Side-chain replacements in a nanobody designed against YczG

A lone proline, in a loop with acidic neighbours, is the most distinctive residue of this mostly helical site on the HTH-type transcriptional regulator YczG. The binder is a 117-residue nanobody. All structures here are predicted, and every change in binding is computed from them rather than measured.

Target sequence: MSDDRHPATEDLRLRKVLAALADPVRLTMVRALAALDESPCVELHHTAGLTISQPTFSHHQKVLREAGILRERVHGAQRIISLRTEDLDACFPGLLKAVLATPEDLV

Starting nanobody: EVQLVESGGGLVQPGRSLTLSCAASGSEDALSRAGWYRQAPGKQRELVAAISSWATFYADSVKGRFTISRDNAKNSIYLQMNSLRPEDTALYYCARLDGRGGSPDYWGQGTQVTVSS

Here is the predicted structure of the unmutated complex.
Amino acid sequence: MSDDRHPATEDLRLRKVLAALADPVRLTMVRALAALDESPCVELHHTAGLTISQPTFSHHQKVLREAGILRERVHGAQRIISLRTEDLDACFPGLLKAVLATPEDLV
Amino acid sequence: EVQLVESGGGLVQPGRSLTLSCAASGSEDALSRAGWYRQAPGKQRELVAAISSWATFYADSVKGRFTISRDNAKNSIYLQMNSLRPEDTALYYCARLDGRGGSPDYWGQGTQVTVSS
Repeated sequence: MSDDRHPATEDLRLRKVLAALADPVRLTMVRALAALDESPCVELHHTAGLTISQPTFSHHQKVLREAGILRERVHGAQRIISLRTEDLDACFPGLLKAVLATPEDLV
Repeated sequence: EVQLVESGGGLVQPGRSLTLSCAASGSEDALSRAGWYRQAPGKQRELVAAISSWATFYADSVKGRFTISRDNAKNSIYLQMNSLRPEDTALYYCARLDGRGGSPDYWGQGTQVTVSS
């Protein structure tokens, strides 16, 4: 039931969210999830076109999860990840939308 | 009962442009979240571009050259492909992305794009 790996919505902090988004790999992951809605964890690494090791990818996923940006759930044999869009918008109105609306050449 | 029909493929020379179209029927908002995939001979199907109400996403190999767009009035999405290269040769598929787990749940038949001099 309770999953300590995901912060409660009342525990989200702007500085952690901004720090988590200030990395080009994590921004690529967030953009992919925003366009796809959700993704199996193993497929996101491939779909996002990242040329990093699996341990490095898992680190980025952990940073996003601990900041409260992504959610992980089990469905069958797969771990599915998605963005916590409603929680982020409730705590930080318009933040995620502004990040995602940024033109690729300014990222 | 969503049906997706791609069009616009063809044979073109390197450096030229093509626009692919995908029209949906059977649902008014069938392409609210959708993508273009491609499959080259001997390779697995790969995501090329995706679009939702939040964002667009592009594979690294096509960034800056391809643009996905949507026209809600025509219940259609498009893929503008500029500066085509021989490695873009593939069967291109339109897909709806409303399947569980973020997987495509409906596919079109595919339209062939061949880039050759």

Numbering runs sequentially along each chain, not by an antibody scheme. The starting design is the first lead, and each variant is made from whichever design is then the current lead.

Variant 1. Phe57, in the binder's CDR2, rests against target Ala32 and Ala48. True or false: relative to the current lead, Phe57Asp is predicted to favor binding. Result: False; it is predicted to disfavor binding greatly. No reliable pose emerges, so the new contacts are unknown. A carboxylate is probably a poor substitute for a ring beside two methyl groups, which cannot compensate it for lost water.

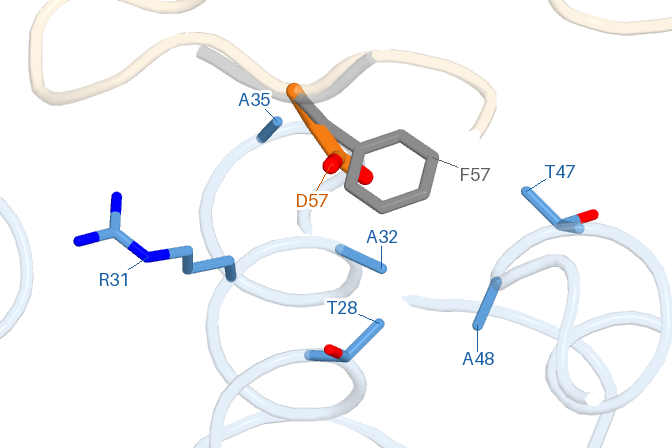
Phe57Asp laid onto the earlier pose near target Ala32 and Ala48, with the old side chain gray, the new one orange and target residues blue. The close-ups each come from a single predicted structure, whose polar contacts are dashed; only those that persist from model to model count as bonds in the text.

Variant 2. What would you expect if the same ring, lying on target Ala32 and Ala48, gained a hydroxyl through Phe57Tyr? Result: Weaker binding is predicted, though the loss is smaller than with aspartate. The pose is again uncertain, so any explanation is tentative, but this nonpolar spot may not welcome a longer ring system with a polar tip.

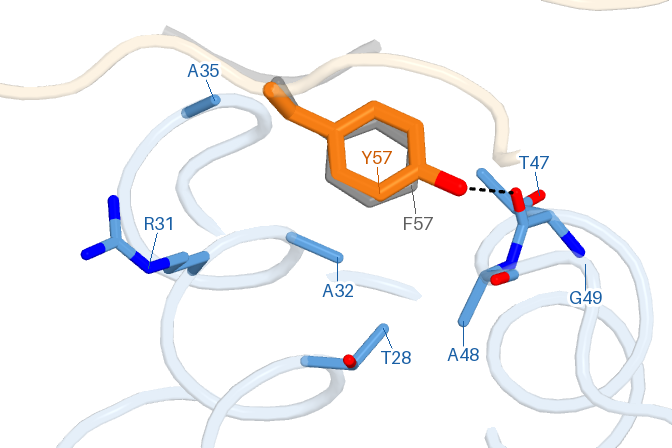
Phe57Tyr near target Arg31, Ala32 and Ala48.

Variant 3. Ser103, in CDR3, has no lasting contact with the target. Does Ser103Arg confer improved recognition? Result: Yes, predicted recognition improves greatly. The arginine forms a salt bridge with target Glu43, and binder Lys63, in the framework, gains a hydrogen bond to target Thr28. A long, positive side chain apparently reaches an acid that serine cannot. This variant becomes the current lead.

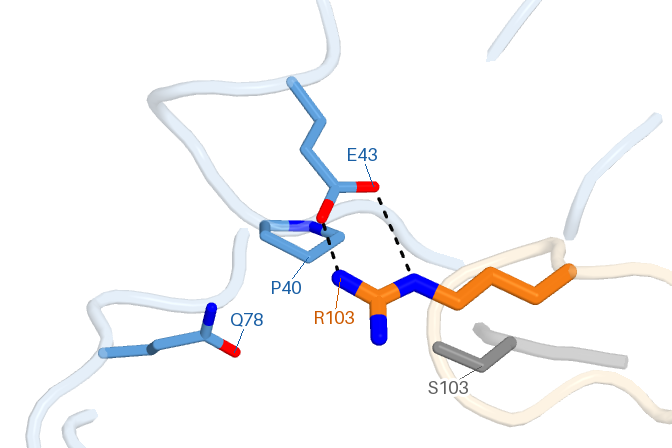
Ser103Arg near target Pro40, Glu43 and Gln78.

Variant 4. Gly99, also in CDR3, makes no consistent target contact. Compared with the current lead, could you tell whether the Gly99Trp version has better modelled binding? Result: No, predicted binding has declined sharply. The tryptophan hydrogen-bonds to the backbone of target Glu38 and lies against Glu38, Ser39, Pro40 and Glu43. Contacts shift elsewhere: binder Arg33 leaves target Leu36, binder Tyr58 leaves target Glu104, and binder Lys63 trades target Thr28 for a salt bridge with Glu104. Accommodating the indole seems to displace the nanobody, at a cost the new contacts do not repay.

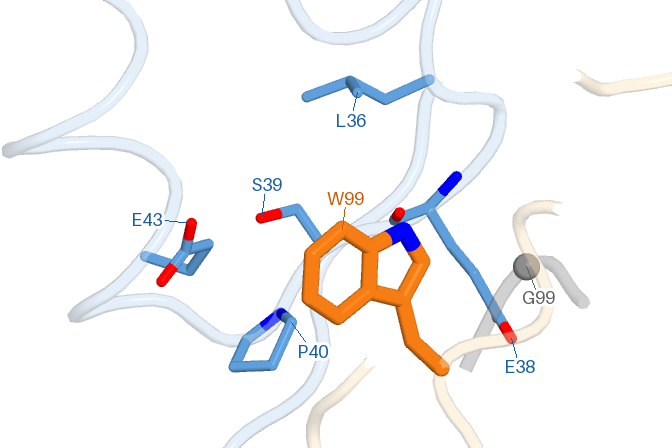
Gly99Trp, with the old binder laid onto the new pose, near target Glu38, Ser39, Pro40 and Glu43.

Variant 5. The backbone of Gly101, in CDR3, hydrogen-bonds to target Glu38. Would the Gly101Phe variant be predicted to bind less well than the current lead? Result: No; better binding is predicted. The hydrogen bond goes, but the ring settles against target Pro40, His75 and Ile80. Covering this largely nonpolar patch, where loop meets strands, probably outweighs the lost bond. Gly101Phe joins Ser103Arg in the current lead.

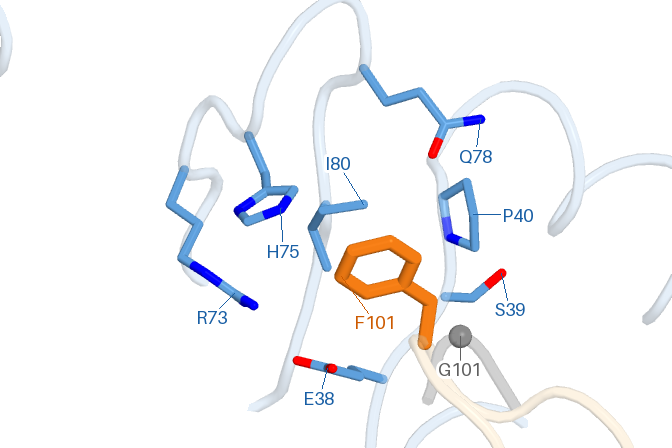
Gly101Phe near target Glu38, Pro40, His75 and Ile80.

Variant 6. Ala55, in CDR2, sits against target Ala34 and Leu100. True or false: Ala55Tyr is expected to favor binding. Result: False; modelled binding is much weaker. The tyrosine hydrogen-bonds to target Arg31 and touches Ala34, Ala35 and Leu100. However, binder Trp54 loses its hydrogen bond to the target's Ala34 backbone and its contact with Thr85, while binder Lys63 lets go of target Thr28. The added bulk likely unseats the neighbouring tryptophan.

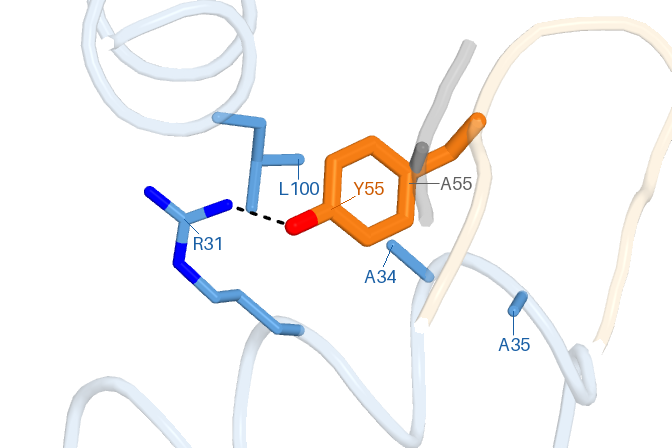
Ala55Tyr near target Arg31, Ala34, Ala35 and Leu100.

Variant 7. Binder Phe101 covers target Pro40, His75 and Ile80. Does Phe101Val confer improved recognition? Result: No, predicted recognition worsens greatly. Valine touches target Glu38 and Pro40 but misses His75 and Ile80, and binder Arg100 loses its hydrogen bond to target His75. Being hydrophobic is apparently not enough when a side chain is too short to reach the strands.

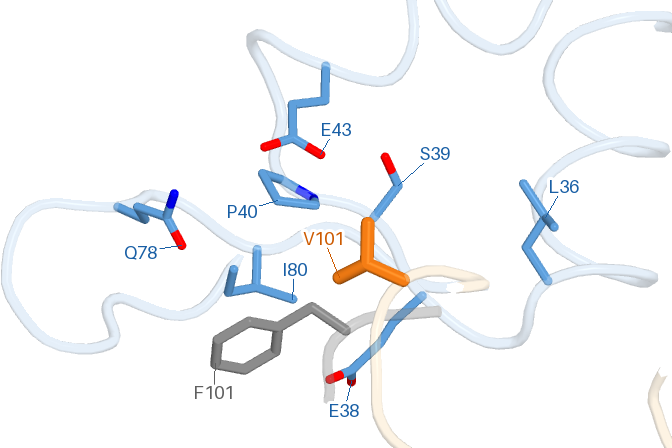
Phe101Val near target Glu38, Pro40 and Ile80.

Variant 8. Phe101Tyr adds a hydroxyl to the ring that meets target Pro40, His75 and Ile80. Has this version improved on the current lead? Result: No, computed binding is on a par. Tyrosine keeps target Pro40 and Ile80 and exchanges His75 for Glu38. The ring probably does the same work, with no net benefit from the hydroxyl. Phenylalanine stays.

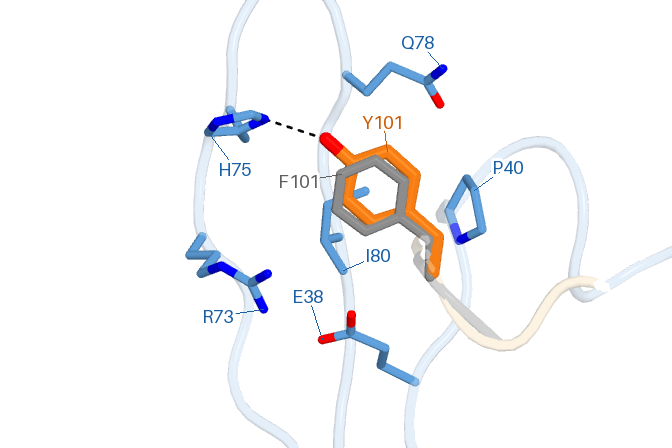
Phe101Tyr near target Glu38, Pro40, His75 and Ile80.

Variant 9. Arg33, in CDR1, lies along target Ala35, Leu36 and Asp37. Would the Arg33Leu variant be predicted to bind less well? Result: Yes, much weaker binding is predicted. Leucine retains only target Leu36. The CDR3 backbone gains hydrogen bonds to target Glu38, but binder Trp54, Lys63 and Arg100 lose their own hydrogen bonds, and Arg100 ends up near the like charge of target Arg73. Arginine's reach, and perhaps its charge near an acidic loop, seems to keep the wider interface aligned.

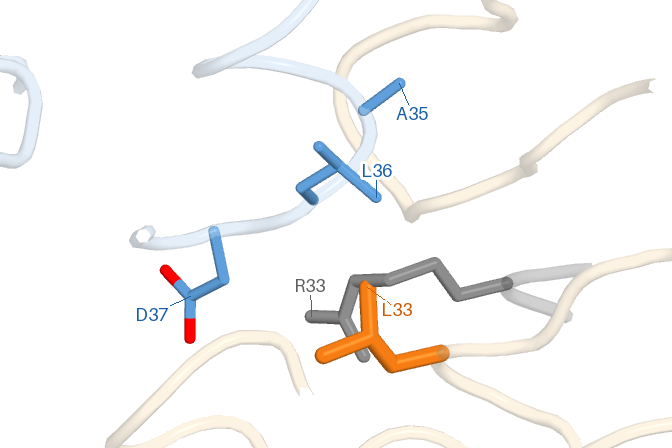
Arg33Leu near target Ala35, Leu36 and Asp37.

Variant 10. What would you expect if Ala55Gly removed the binder methyl group that touches target Ala34 and Leu100? Result: Expect roughly unchanged binding. Glycine only grazes target Leu100. Binder Ser52 and Trp54 lose their hydrogen bonds to the target's Ala34 backbone, but binder Arg33 now bonds there, and the backbone of binder Ser53 bonds to target Lys97. Gains and losses appear to cancel, and alanine is kept.

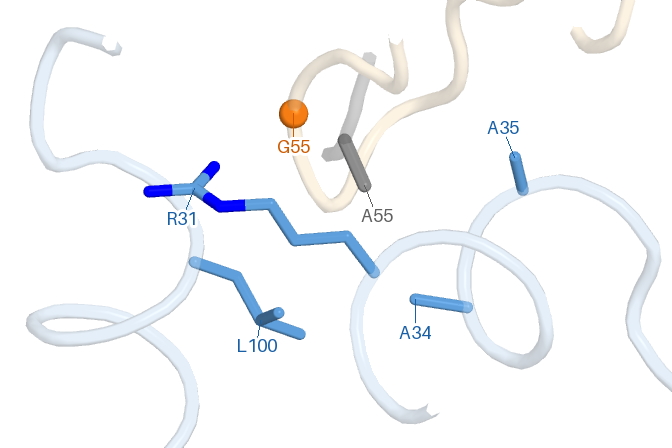
Ala55Gly near target Ala34 and Leu100.

Variant 11. Binder Ala55 therefore still faces target Ala34 and Leu100. Does Ala55Trp confer improved recognition? Result: No, predicted recognition is far poorer. The complex cannot be placed with confidence, so there are no contacts to interpret. Taken with tyrosine and glycine, the outcome suggests that this position has little room for a bulky side chain.

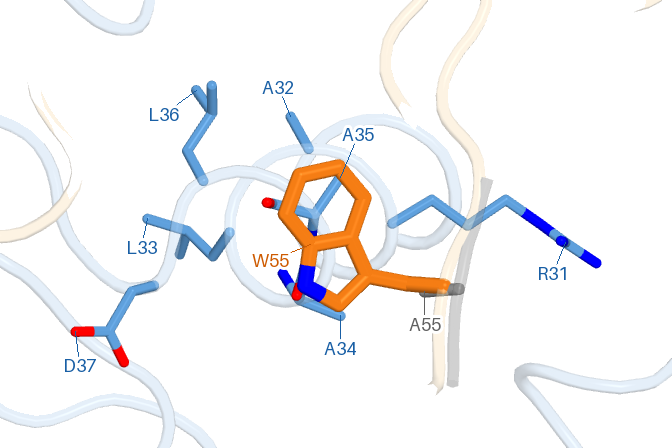
Ala55Trp laid onto the earlier pose near target Arg31, Ala34 and Ala35.

Variant 12. Binder Arg103 pairs with target Glu43. Compared with the current lead, does the Arg103Gly version show better computed binding? Result: No, predicted binding has declined. Glycine makes no stable contact with the target. Since the other contacts hold, the missing salt bridge is the likeliest cause.

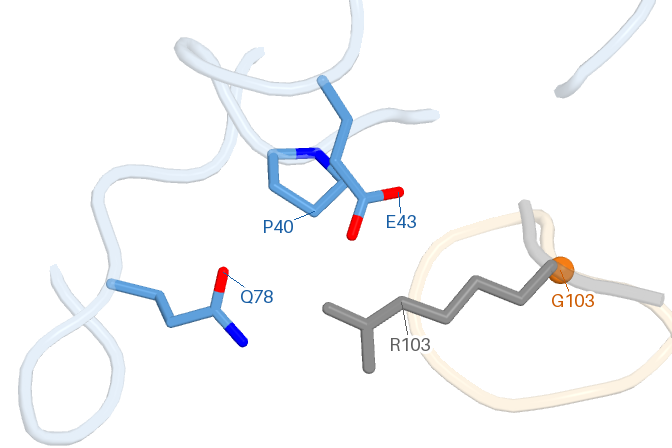
Arg103Gly near target Pro40, Glu43 and Gln78.

Variant 13. Phe101Ser puts a small polar group in place of the ring on target Pro40, His75 and Ile80. Would this variant be expected to bind less well? Result: Yes, far weaker binding is predicted. No trustworthy pose is found. Presumably serine can neither span the patch nor bury its nonpolar surface.

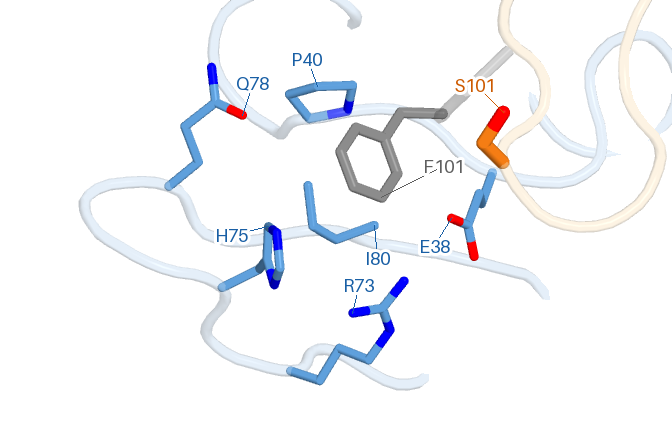
Phe101Ser near target Pro40, His75 and Ile80.

Variant 14. Binder Arg103 has target Glu43 as its partner. True or false: Arg103Glu is expected to favor binding. Result: False; it is predicted to disfavor binding. The glutamate finds no lasting partner. Repulsion between the acids is possible, but glycine brings a similar decline, so loss of the salt bridge may be explanation enough.

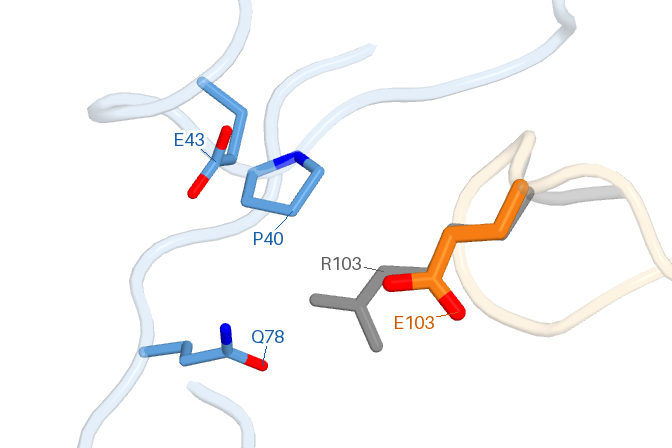
Arg103Glu near target Pro40, Glu43 and Gln78.

Variant 15. What would you expect if Phe101Trp enlarged the binder ring that rests on target Pro40, His75 and Ile80? Result: Expect about the same binding. Tryptophan keeps those contacts and adds target Glu38 and Gln78, while binder Gly102 gains a backbone-to-backbone hydrogen bond with Glu38. The extra contacts bring no clear gain, perhaps because phenylalanine already covers the useful surface. The current lead stands.

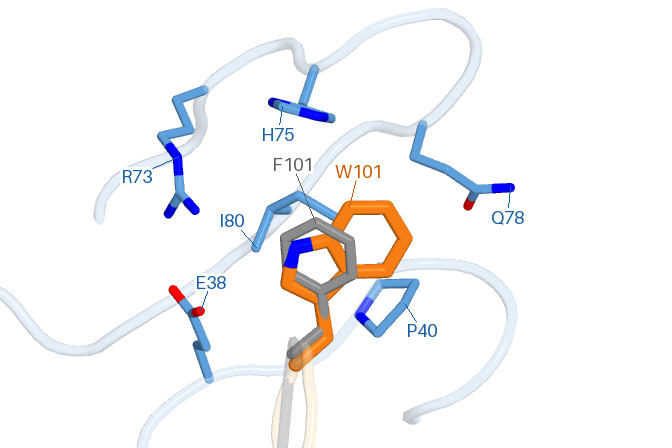
Phe101Trp near target Glu38, Pro40, His75, Gln78 and Ile80.

Variant 16. Phe101Met offers target Pro40, His75 and Ile80 a sulfur-containing chain in place of the ring they touch. Does it confer improved recognition? Result: No, modelled recognition worsens. Methionine reaches the same residues. Binder Arg100 loses its hydrogen bond to target His75, although binder Arg33 gains one to the target's Ala34 backbone. A flat, rigid ring probably fits this patch better and gives up less freedom on binding.

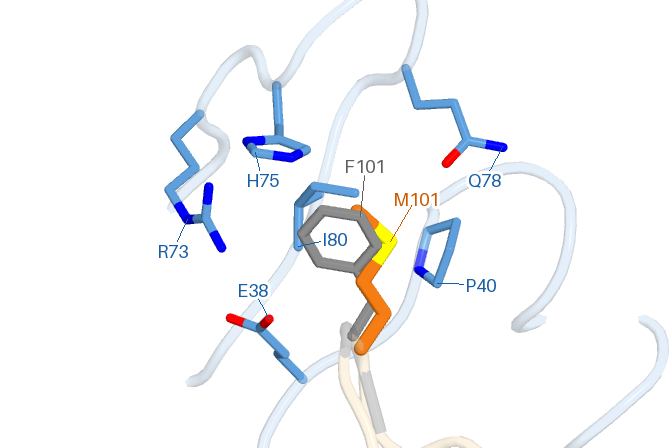
Phe101Met near target Pro40, His75 and Ile80.

Variant 17. Thr56, in CDR2, only brushes target Arg31. Could you tell whether the Thr56Lys version is expected to bind better than the current lead? Result: Predicted binding is on a par. Lysine makes the same glancing contact, which suggests that the side chain faces mostly solvent, where its charge matters little. Threonine is retained.

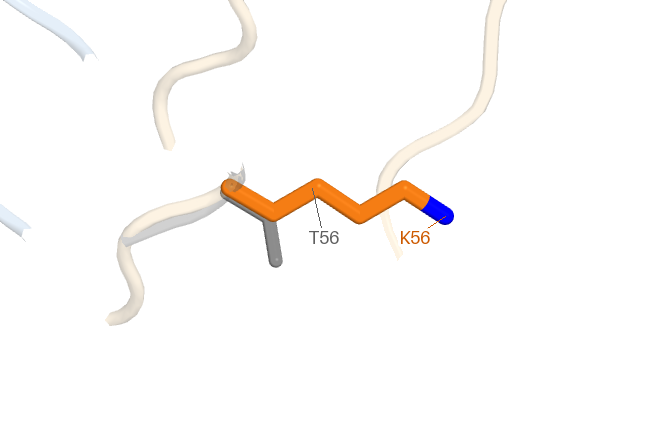
Thr56Lys, with no target residue close enough to be drawn.

Variant 18. Gly102, in CDR3, makes light contact with target Leu36 and Glu38. Would the Gly102Tyr variant be expected to bind less well? Result: Yes, a large loss of binding is predicted. Tyrosine lies on target Glu38, Pro40, His75 and Ile80, while binder Phe101 loses Pro40 and binder Trp54 and Arg100 lose their hydrogen bonds. The adjacent rings seem to compete for one patch, and the loop may also need glycine's flexibility.

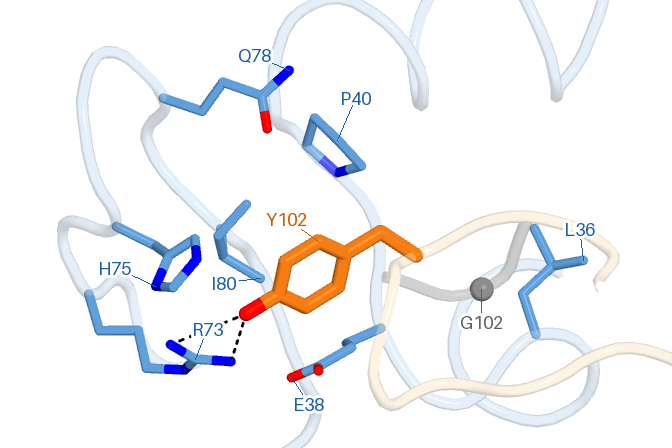
Gly102Tyr near target Glu38, Pro40, His75 and Ile80.

The best design overall is variant 5, Gly101Phe/Ser103Arg, which has a confidently modelled interface and is predicted to bind far better than the start.

Final nanobody: EVQLVESGGGLVQPGRSLTLSCAASGSEDALSRAGWYRQAPGKQRELVAAISSWATFYADSVKGRFTISRDNAKNSIYLQMNSLRPEDTALYYCARLDGRFGRPDYWGQGTQVTVSS

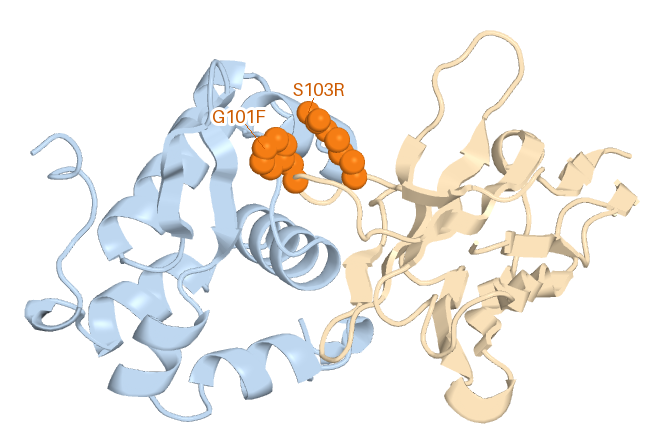
The whole final complex, with the target pale blue, the binder pale orange and the Gly101Phe/Ser103Arg side chains as orange spheres.

Against this target, the predictions favor two features in the binder's CDR3. Position 103 prefers arginine, which reaches target Glu43. Position 101 prefers an aromatic ring on the patch formed by target Pro40, His75 and Ile80: phenylalanine, tyrosine and tryptophan serve about equally, methionine less well, and valine or serine poorly.

They also favor keeping binder Arg33 along target Ala35 to Asp37, binder Phe57 against target Ala32 and Ala48, and alanine or glycine at binder position 55. Binder Trp54 is never replaced, but it lies against target Ala34, Thr85, Leu96, Lys97 and Leu100 and looks worth preserving. Binder position 56 accepts lysine without benefit.

The replacements to avoid are large rings at binder positions 55, 99 and 102, polar groups at 57, and leucine at 33. Where those rings can be modelled, they make contacts of their own while disturbing established ones, so a new contact is best judged together with what the rest of the interface gives up.